# Mutating an antibody Fv against a mannitol phosphotransferase IIA component

The starting design is an antibody Fv modelled against the mannitol-specific phosphotransferase enzyme IIA component of Mycoplasma pneumoniae. Its heavy chain (HC) lies mostly along helices, while its light chain (LC) mainly meets loops.

Target sequence: MKLLKNNIYINVYLKNKQEIFEFVFKKFKEDGAVLDSFLPAIVERDKAASVAIGNYLFLPHPVYDEIANIQKEKMVFIGLKDVINIDGQPIKFICGLALKGEHQMDALQSLAIAFSDPEEVEKLVKDKDLTQDKVLEFLAKHN

Starting design: VH: QVQLVQSGAEVKKPGASVKVSCKAFGYTFKLYGIHWVRQAPGQGLEWVGWILMKKPFANYAQKFQGRVTMTRDTSISTAYMELSRLRSDDTAVYYCARFDLSMMYPDIWGQGTMVTVSS VL: DIQMTQSPSSVSASVGDRVTIACRASESFFAAVNWYQQRPGKAPQLLIYATSNLESGVPSRFSGSGSGTDFTLTINSLQPEDFATYYCQQIVSFVATFGGGTKLEIK

The predicted pose of the binder on its target:
Amino acid sequence: MKLLKNNIYINVYLKNKQEIFEFVFKKFKEDGAVLDSFLPAIVERDKAASVAIGNYLFLPHPVYDEIANIQKEKMVFIGLKDVINIDGQPIKFICGLALKGEHQMDALQSLAIAFSDPEEVEKLVKDKDLTQDKVLEFLAKHN
Amino acid sequence: QVQLVQSGAEVKKPGASVKVSCKAFGYTFKLYGIHWVRQAPGQGLEWVGWILMKKPFANYAQKFQGRVTMTRDTSISTAYMELSRLRSDDTAVYYCARFDLSMMYPDIWGQGTMVTVSS
Amino acid sequence: DIQMTQSPSSVSASVGDRVTIACRASESFFAAVNWYQQRPGKAPQLLIYATSNLESGVPSRFSGSGSGTDFTLTINSLQPEDFATYYCQQIVSFVATFGGGTKLEIK
């Protein structure tokens, strides 16, 4: 999994699912990583089955083989200012994926590993001094 | 067309081990995880754990820590669950069930494997 | 950990009846709930995911609702093939938890 430090945003205020999708899309669009069709693609993916997968994690991404809207691969990680509720789940962290094929599956697997320990996730949720480096250390653990 | 086919019924003595297999058909095995869930006779469903296929990382229910090992062989699209130091209350049907890595809940289930533990 | 309590543990009803099955989570995490149908001697099958979404091929007489700690499965106009046990289920922190089940018997 390759997440660049400058694609990690801390203390972001976002209040609902629509704002999250738009923020993720904007970050990818600014870098020329995605076409405009990426936004409705991640919205449709979430409608089929919620991307709020537990342990405070929300995972905007397109369907596995829907890659035509990705021009270059990028990931974004967002630490919210406040915990919010999405689809009945508490959410503190968002990881947006503009990845192709097996790279997407590798990232999803690595995120599942990193977020599988609820005690480590709770430590990250409660950390008032969260930094981009702490996020990278957390994601690398057990990977 | 998508299906999980499990190994046949097993009869074991207390103290033994059992290894149940779960072979996948009709989908790209490495893209999904596998849950293991058991059901004692006349009882409800009890989660045992899950395993990822591309990286062999497993997460076990606390109750089974130290007694269960989940493995897989991606070359034959097969997941395994091994339960050791069996006791009579391990008698159950053991199911494998596939999950999407982004959703985590079981969607397609194997037919089940009856494991009977008796003296 | 979340405990899932289903009620009733069993229900007897007639074809054509409306049946409601409840599932209560022990904590208010506002988690989504899945519902599974298990016919006698068969593996469970996914019926409803994320509280209210019907799985492909599931008849429209099934519906799910709820939020917070309280969730329901409703069968409108019960059919003979609906004889089964129904389980609610959540995944919280990557741990799957099932309710105790509700056995539906057709009179």

Numbering is sequential along each chain. Binder residues carry HC or LC, and unprefixed residues belong to the target.

HC Lys30 and HC Lys54 form salt bridges with an acidic patch at Glu102 and Asp106, and HC Leu52 and HC Phe57 cover Ile113. CDR-H3 reaches Arg45 and Ala49, while CDR-L3 rests against Ile53, Asn55 and Phe115. All structures and binding changes here come from a computational model assessing predicted interfaces, not from measurement.

## Design 1: HC leucine 101 to phenylalanine, methionine 103 to phenylalanine and methionine 104 to arginine

In CDR-H3, HC Leu101 grazes Ile53, Met105 and Leu108, HC Met103 rests on Ala49, and HC Met104 brushes Ile53. Predicted affinity increases greatly, and this becomes the working design.

The pose shifts. HC Phe101 meets Leu108 and Gln109, HC Phe103 covers Arg45, Ala48 and Ala49, and HC Arg104 lies against Ile53. Fuller packing probably helps, though no single mutation can take the credit.

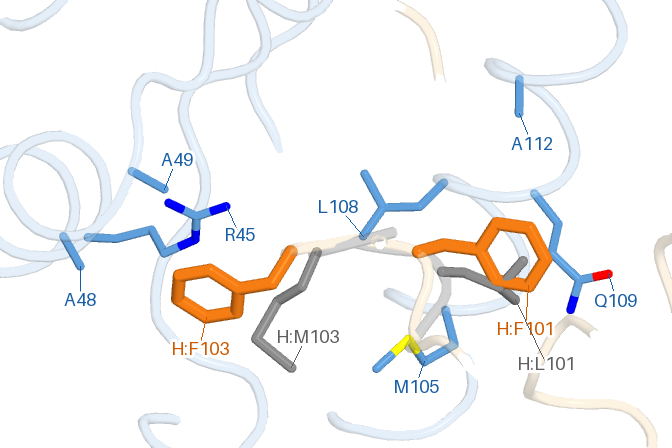
HC methionine 103 and leucine 101 to phenylalanine near Arg45, Ala49 and Leu108, with the old binder overlaid on the new pose (old side chains gray, new orange, target blue). Only one of the repeated predictions is pictured each time, with dashes for its possible hydrogen bonds; some don't hold up in repeat predictions, and the text doesn't count them.

## Design 2: HC leucine 31 to tyrosine; LC phenylalanine 30 to lysine

HC Leu31 in CDR-H1 touches Glu102 and Met105, and LC Phe30 in CDR-L1 touches Asp87. With these mutations, predicted affinity decreases, so design 1 stays.

HC Tyr31 trades Met105 for Asp106 and hydrogen-bonds to Gln109 through its backbone. LC Lys30 gains a backbone bond to Ser50 but no salt bridge with Asp87. Losing the nonpolar methionine contact may outweigh the additions.

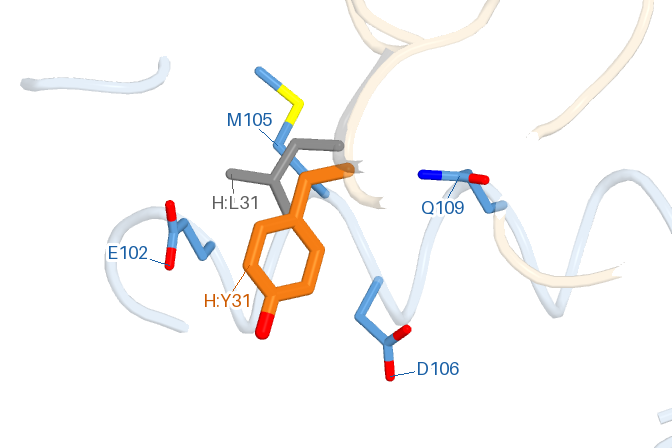
HC leucine 31 to tyrosine, beside Glu102, Met105, Asp106 and Gln109.

## Design 3: HC phenylalanine 101 to valine and serine 102 to glutamine

HC Phe101 sits on Leu108 and Gln109, while HC Ser102 hydrogen-bonds to Arg45 and His61. Predicted affinity decreases sharply, and both mutations are dropped.

HC Val101 keeps the ring's partners. HC Gln102 presses against His61, Tyr64 and Leu108 but loses serine's side-chain hydrogen bonds, suggesting that this polar site suits a short residue.

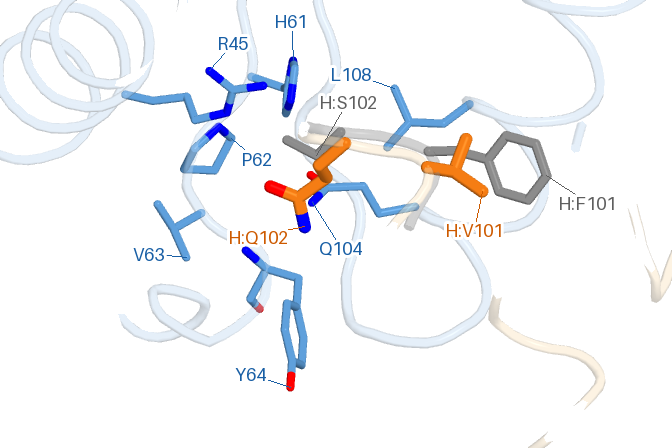
HC serine 102 to glutamine and phenylalanine 101 to valine, near Arg45, His61 and Leu108.

## Design 4: LC phenylalanine 30 to glycine and valine 92 to leucine

LC Phe30 leans on Asp87, and LC Val92 in CDR-L3 has no lasting target contact. A slight increase in predicted affinity makes this the working design.

LC Gly30 bonds backbone to backbone with Asp87, and LC Leu92 reaches Gly54 and Gln89. Glycine may let the loops approach closely, while the longer leucine may fill a gap.

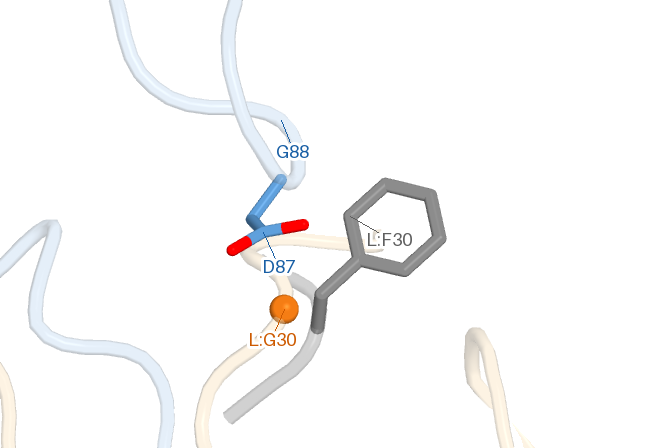
LC phenylalanine 30 to glycine, beside Asp87 and Gly88.

## Design 5: HC phenylalanine 101 to threonine; LC serine 28 to histidine

HC Phe101 still contacts Leu108 and Gln109, and LC Ser28 in CDR-L1 skims Asp87 and Gly88. Predicted affinity increases slightly, and both mutations join the working design.

HC Thr101 keeps the same partners, so a ring appears unnecessary, and LC His28 remains peripheral. The gain may be indirect, since HC Leu31 and HC Tyr32 settle onto Met105.

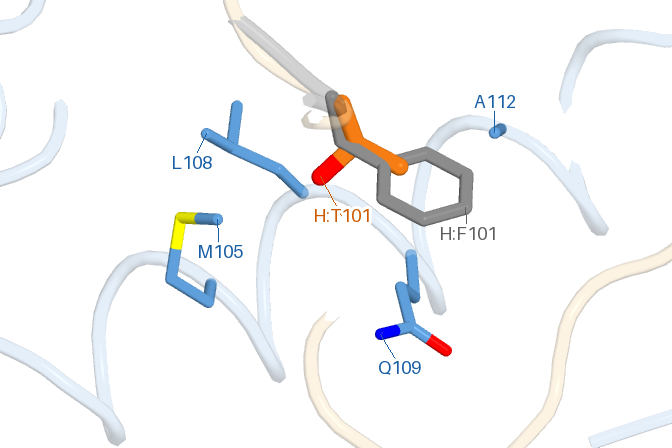
HC phenylalanine 101 to threonine, near Met105, Leu108 and Gln109.

## Design 6: HC leucine 31 to asparagine and phenylalanine 103 to leucine; LC phenylalanine 29 to isoleucine

HC Leu31 contacts Glu102, Met105 and Gln109, and HC Phe103 covers Arg45, Ala48 and Ala49. LC Phe29 grazes Asp87 and Gln89. Predicted affinity decreases, leaving design 5 in place.

HC Asn31 retains only Glu102, and HC Leu103 scarcely reaches the target. LC Ile29 changes little, so thinner HC packing is the likelier cause.

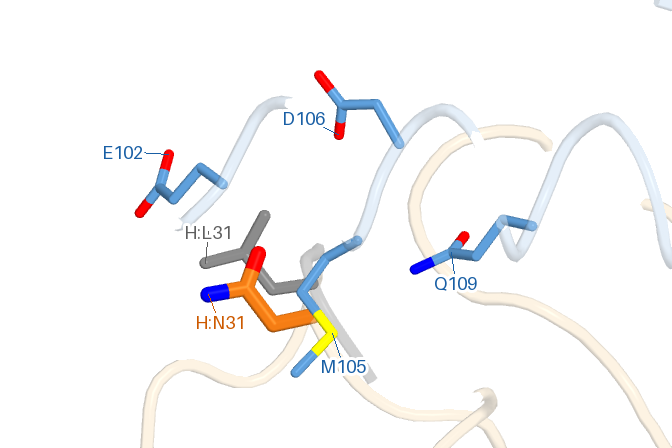
HC leucine 31 to asparagine, beside Glu102, Met105 and Gln109.

## Design 7: HC arginine 104 to tryptophan; LC leucine 92 to asparagine and phenylalanine 94 to tyrosine

All three residues touch Ile53. LC Leu92 also meets Gly54 and Gln89, and LC Phe94 meets Ala112, Phe115 and Ser116. The result is a decrease in predicted affinity, and nothing is kept.

HC Trp104 moves to Ala112, and LC Asn92 loses steady contact. LC Tyr94 bonds to the Ala112 backbone but leaves Phe115. Reduced nonpolar cover around Ile53 plausibly contributes.

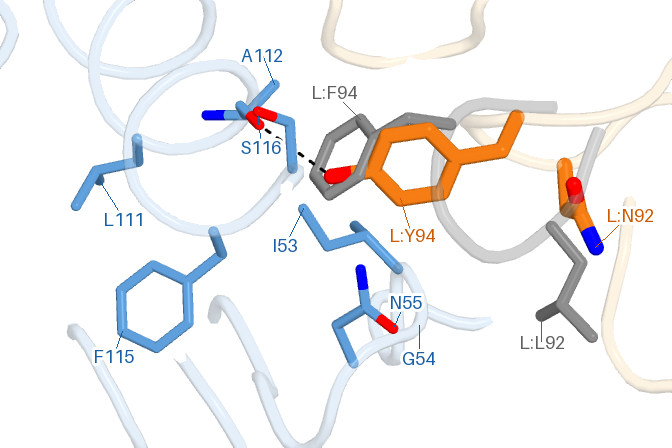
LC phenylalanine 94 to tyrosine and leucine 92 to asparagine, around Ile53, Ala112 and Phe115.

## Design 8: LC leucine 92 to aspartate, serine 93 to asparagine and phenylalanine 94 to serine

LC Leu92 and LC Phe94 lie against Ile53, and between them LC Ser93 hydrogen-bonds to Asn55 and the Ile53 backbone. Predicted affinity decreases steeply, and the set is discarded.

LC Asp92 only brushes Ile53, while LC Asn93 and LC Ser94 find hydrogen bonds to the Phe115 and Ser116 backbones. Polar groups must shed water to bond, so these probably cannot repay the lost hydrophobic packing.

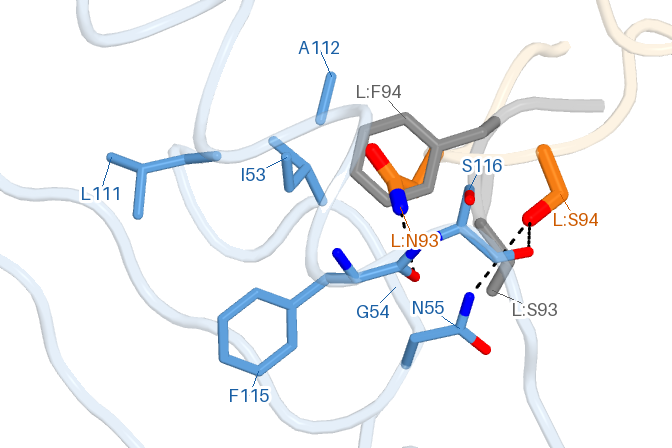
LC serine 93 to asparagine and phenylalanine 94 to serine, near Ile53, Asn55, Phe115 and Ser116.

## Design 9: HC lysine 54 to arginine; LC alanine 31 to aspartate

HC Lys54 in CDR-H2 forms a salt bridge with Asp106, and LC Ala31 lightly touches Ser50. Here predicted affinity decreases, so design 5 remains.

HC Arg54 keeps the bridge and adds bonds to Gln109 and Ser110. However, LC Asp31 finds no steady partner, and LC Leu92 leaves Ile53 and Gly54. The cost may therefore lie on the LC side.

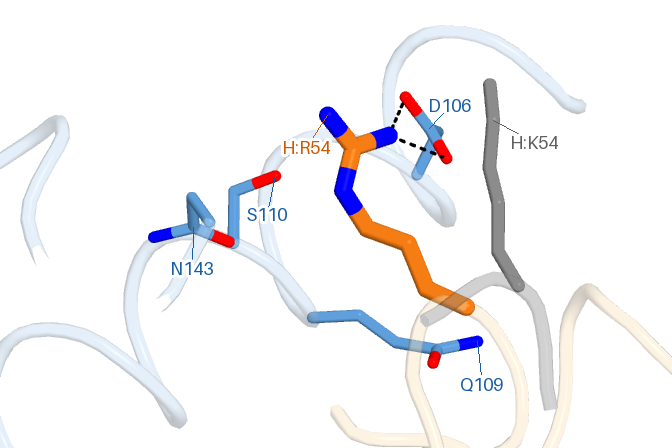
HC lysine 54 to arginine, beside Asp106, Gln109 and Ser110.

## Design 10: HC lysine 54 to arginine and threonine 101 to phenylalanine; LC phenylalanine 29 to isoleucine

HC Lys54 pairs with Asp106, HC Thr101 contacts Leu108 and Gln109, and LC Phe29 skims Asp87 and Gln89. Predicted affinity is essentially unchanged, and the working design stands.

HC Arg54 again keeps the bridge, HC Phe101 adds Ala112, and LC Ile29 stays marginal. Unless their effects cancel, all three seem tolerated, which points toward the other mutations in designs 6 and 9.

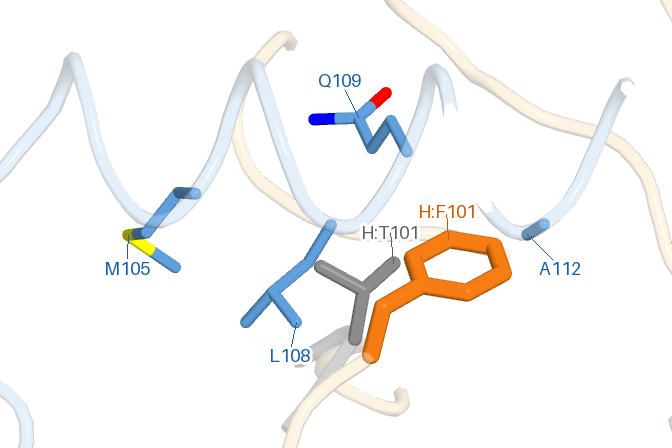
HC threonine 101 to phenylalanine, near Leu108, Gln109 and Ala112.

## Design 11: LC alanine 50 to tyrosine and serine 93 to threonine

LC Ala50 in CDR-L2 grazes Ala48 and Ala49, while LC Ser93 bonds to Ile53 and Asn55. A large decrease in predicted affinity rules the pair out.

LC Tyr50 gains contact with Ala49 and Ser50, but LC Thr93 loses serine's hydrogen bonds. Either threonine's extra methyl or the bulky tyrosine could be displacing CDR-L3.

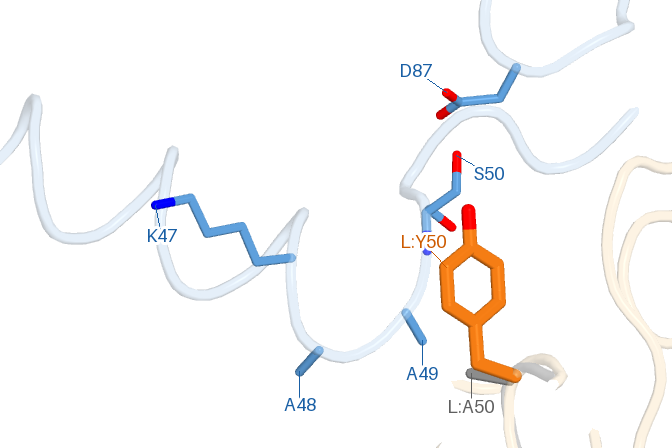
LC alanine 50 to tyrosine near Ala48, Ala49 and Ser50, with the old binder overlaid on the new pose.

## Design 12: LC glycine 30 to asparagine and alanine 32 to valine

In the working design, LC Gly30 bonds to the backbones of Ser50 and Asp87, and LC Ala32 rests on Ala49. Predicted affinity decreases, and neither mutation is retained.

LC Val32 adds Ala48, but LC Asn30 loses the backbone bonds. The added bulk may prevent the close approach that glycine allows.

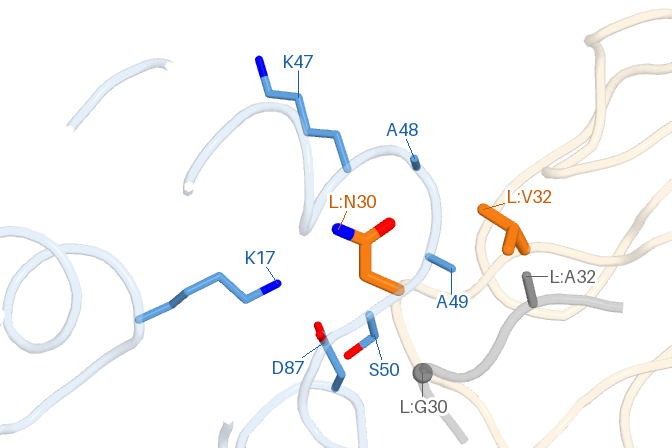
LC alanine 32 to valine and glycine 30 to asparagine, near Ala49, Ser50 and Asp87.

## Design 13: HC phenylalanine 103 to tryptophan; LC phenylalanine 29 to tyrosine

HC Phe103 spans Arg45, Ala48 and Ala49, while LC Phe29 hardly reaches Asp87 and Gln89. Predicted affinity decreases greatly, so both phenylalanines stay.

The new rings keep the same partners, so local contacts do not explain the result. Elsewhere, HC Tyr32 leaves Met105, possibly reflecting a wider adjustment.

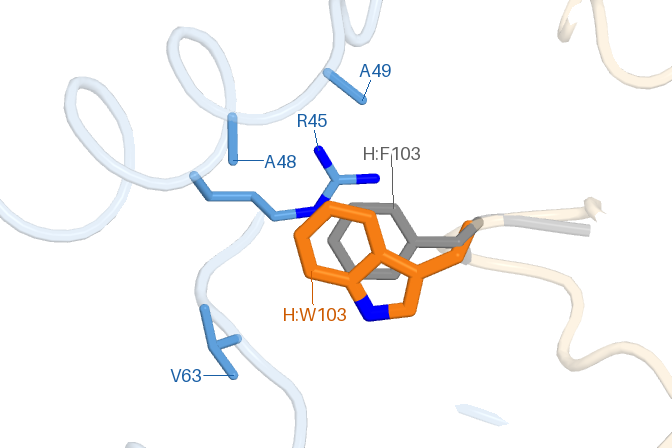
HC phenylalanine 103 to tryptophan, beside Arg45, Ala48, Ala49 and Val63.

## Design 14: HC lysine 54 to valine and serine 102 to asparagine; LC glycine 30 to threonine

HC Lys54 pairs with Asp106, HC Ser102 bonds to Arg45 and His61, and LC Gly30 bonds to Ser50 and Asp87. Predicted affinity decreases sharply, and the mutations are dropped.

HC Val54 cannot form the salt bridge, HC Asn102 keeps His61 but loses the side-chain bond to Arg45, and LC Thr30 disengages. Any of these losses could contribute.

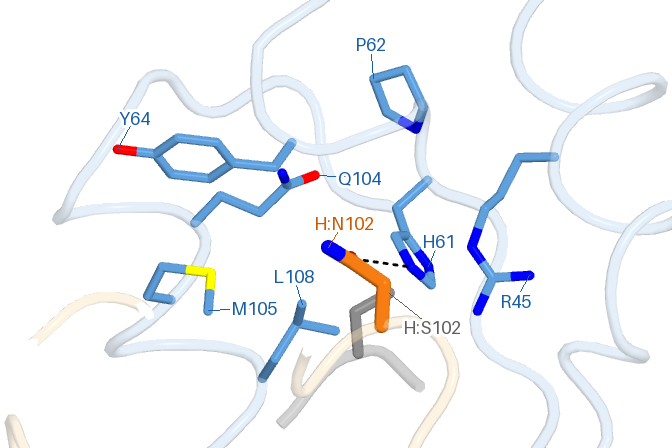
HC serine 102 to asparagine, near Arg45, His61 and Tyr64.

## The resulting design and what the predictions favor

Design 5 is the best overall, with a large increase in predicted affinity over the start. It carries HC Thr101, HC Phe103, HC Arg104, LC His28, LC Gly30 and LC Leu92.

Final sequence: VH: QVQLVQSGAEVKKPGASVKVSCKAFGYTFKLYGIHWVRQAPGQGLEWVGWILMKKPFANYAQKFQGRVTMTRDTSISTAYMELSRLRSDDTAVYYCARFDTSFRYPDIWGQGTMVTVSS VL: DIQMTQSPSSVSASVGDRVTIACRASEHFGAAVNWYQQRPGKAPQLLIYATSNLESGVPSRFSGSGSGTDFTLTINSLQPEDFATYYCQQILSFVATFGGGTKLEIK

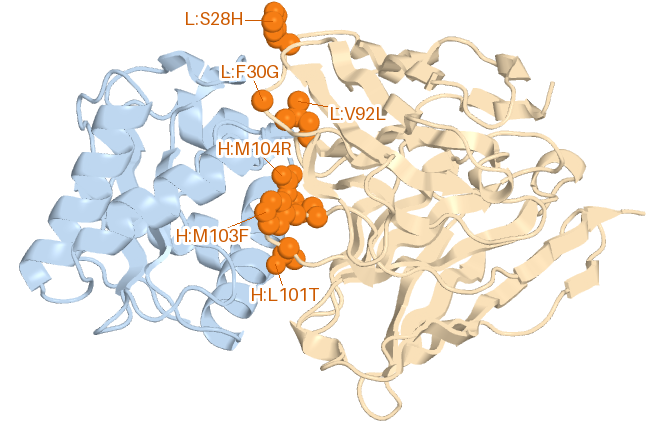
The whole final complex, with the target pale blue, the binder pale orange and side chains that differ from the start as orange spheres.

The predictions favor an interface centered on CDR-H3 and CDR-L3. They prefer phenylalanine at HC 103 over Arg45, Ala48 and Ala49, with HC Arg104 and the hydrophobic LC Leu92 and LC Phe94 around Ile53. Small residues supply close hydrogen bonds: serine at HC 102 and LC 93, and glycine at LC 30. Along the helix, the model favors leucine at HC 31 against Met105 and a positive charge at HC 54 opposite Asp106, while HC 101 accepts threonine or phenylalanine.

The predictions disfavor enlarging those small residues, making the CDR-L3 packing residues polar, resizing HC Phe103 or placing aspartate at LC 31. Because every design combines mutations, each single-position preference remains an inference.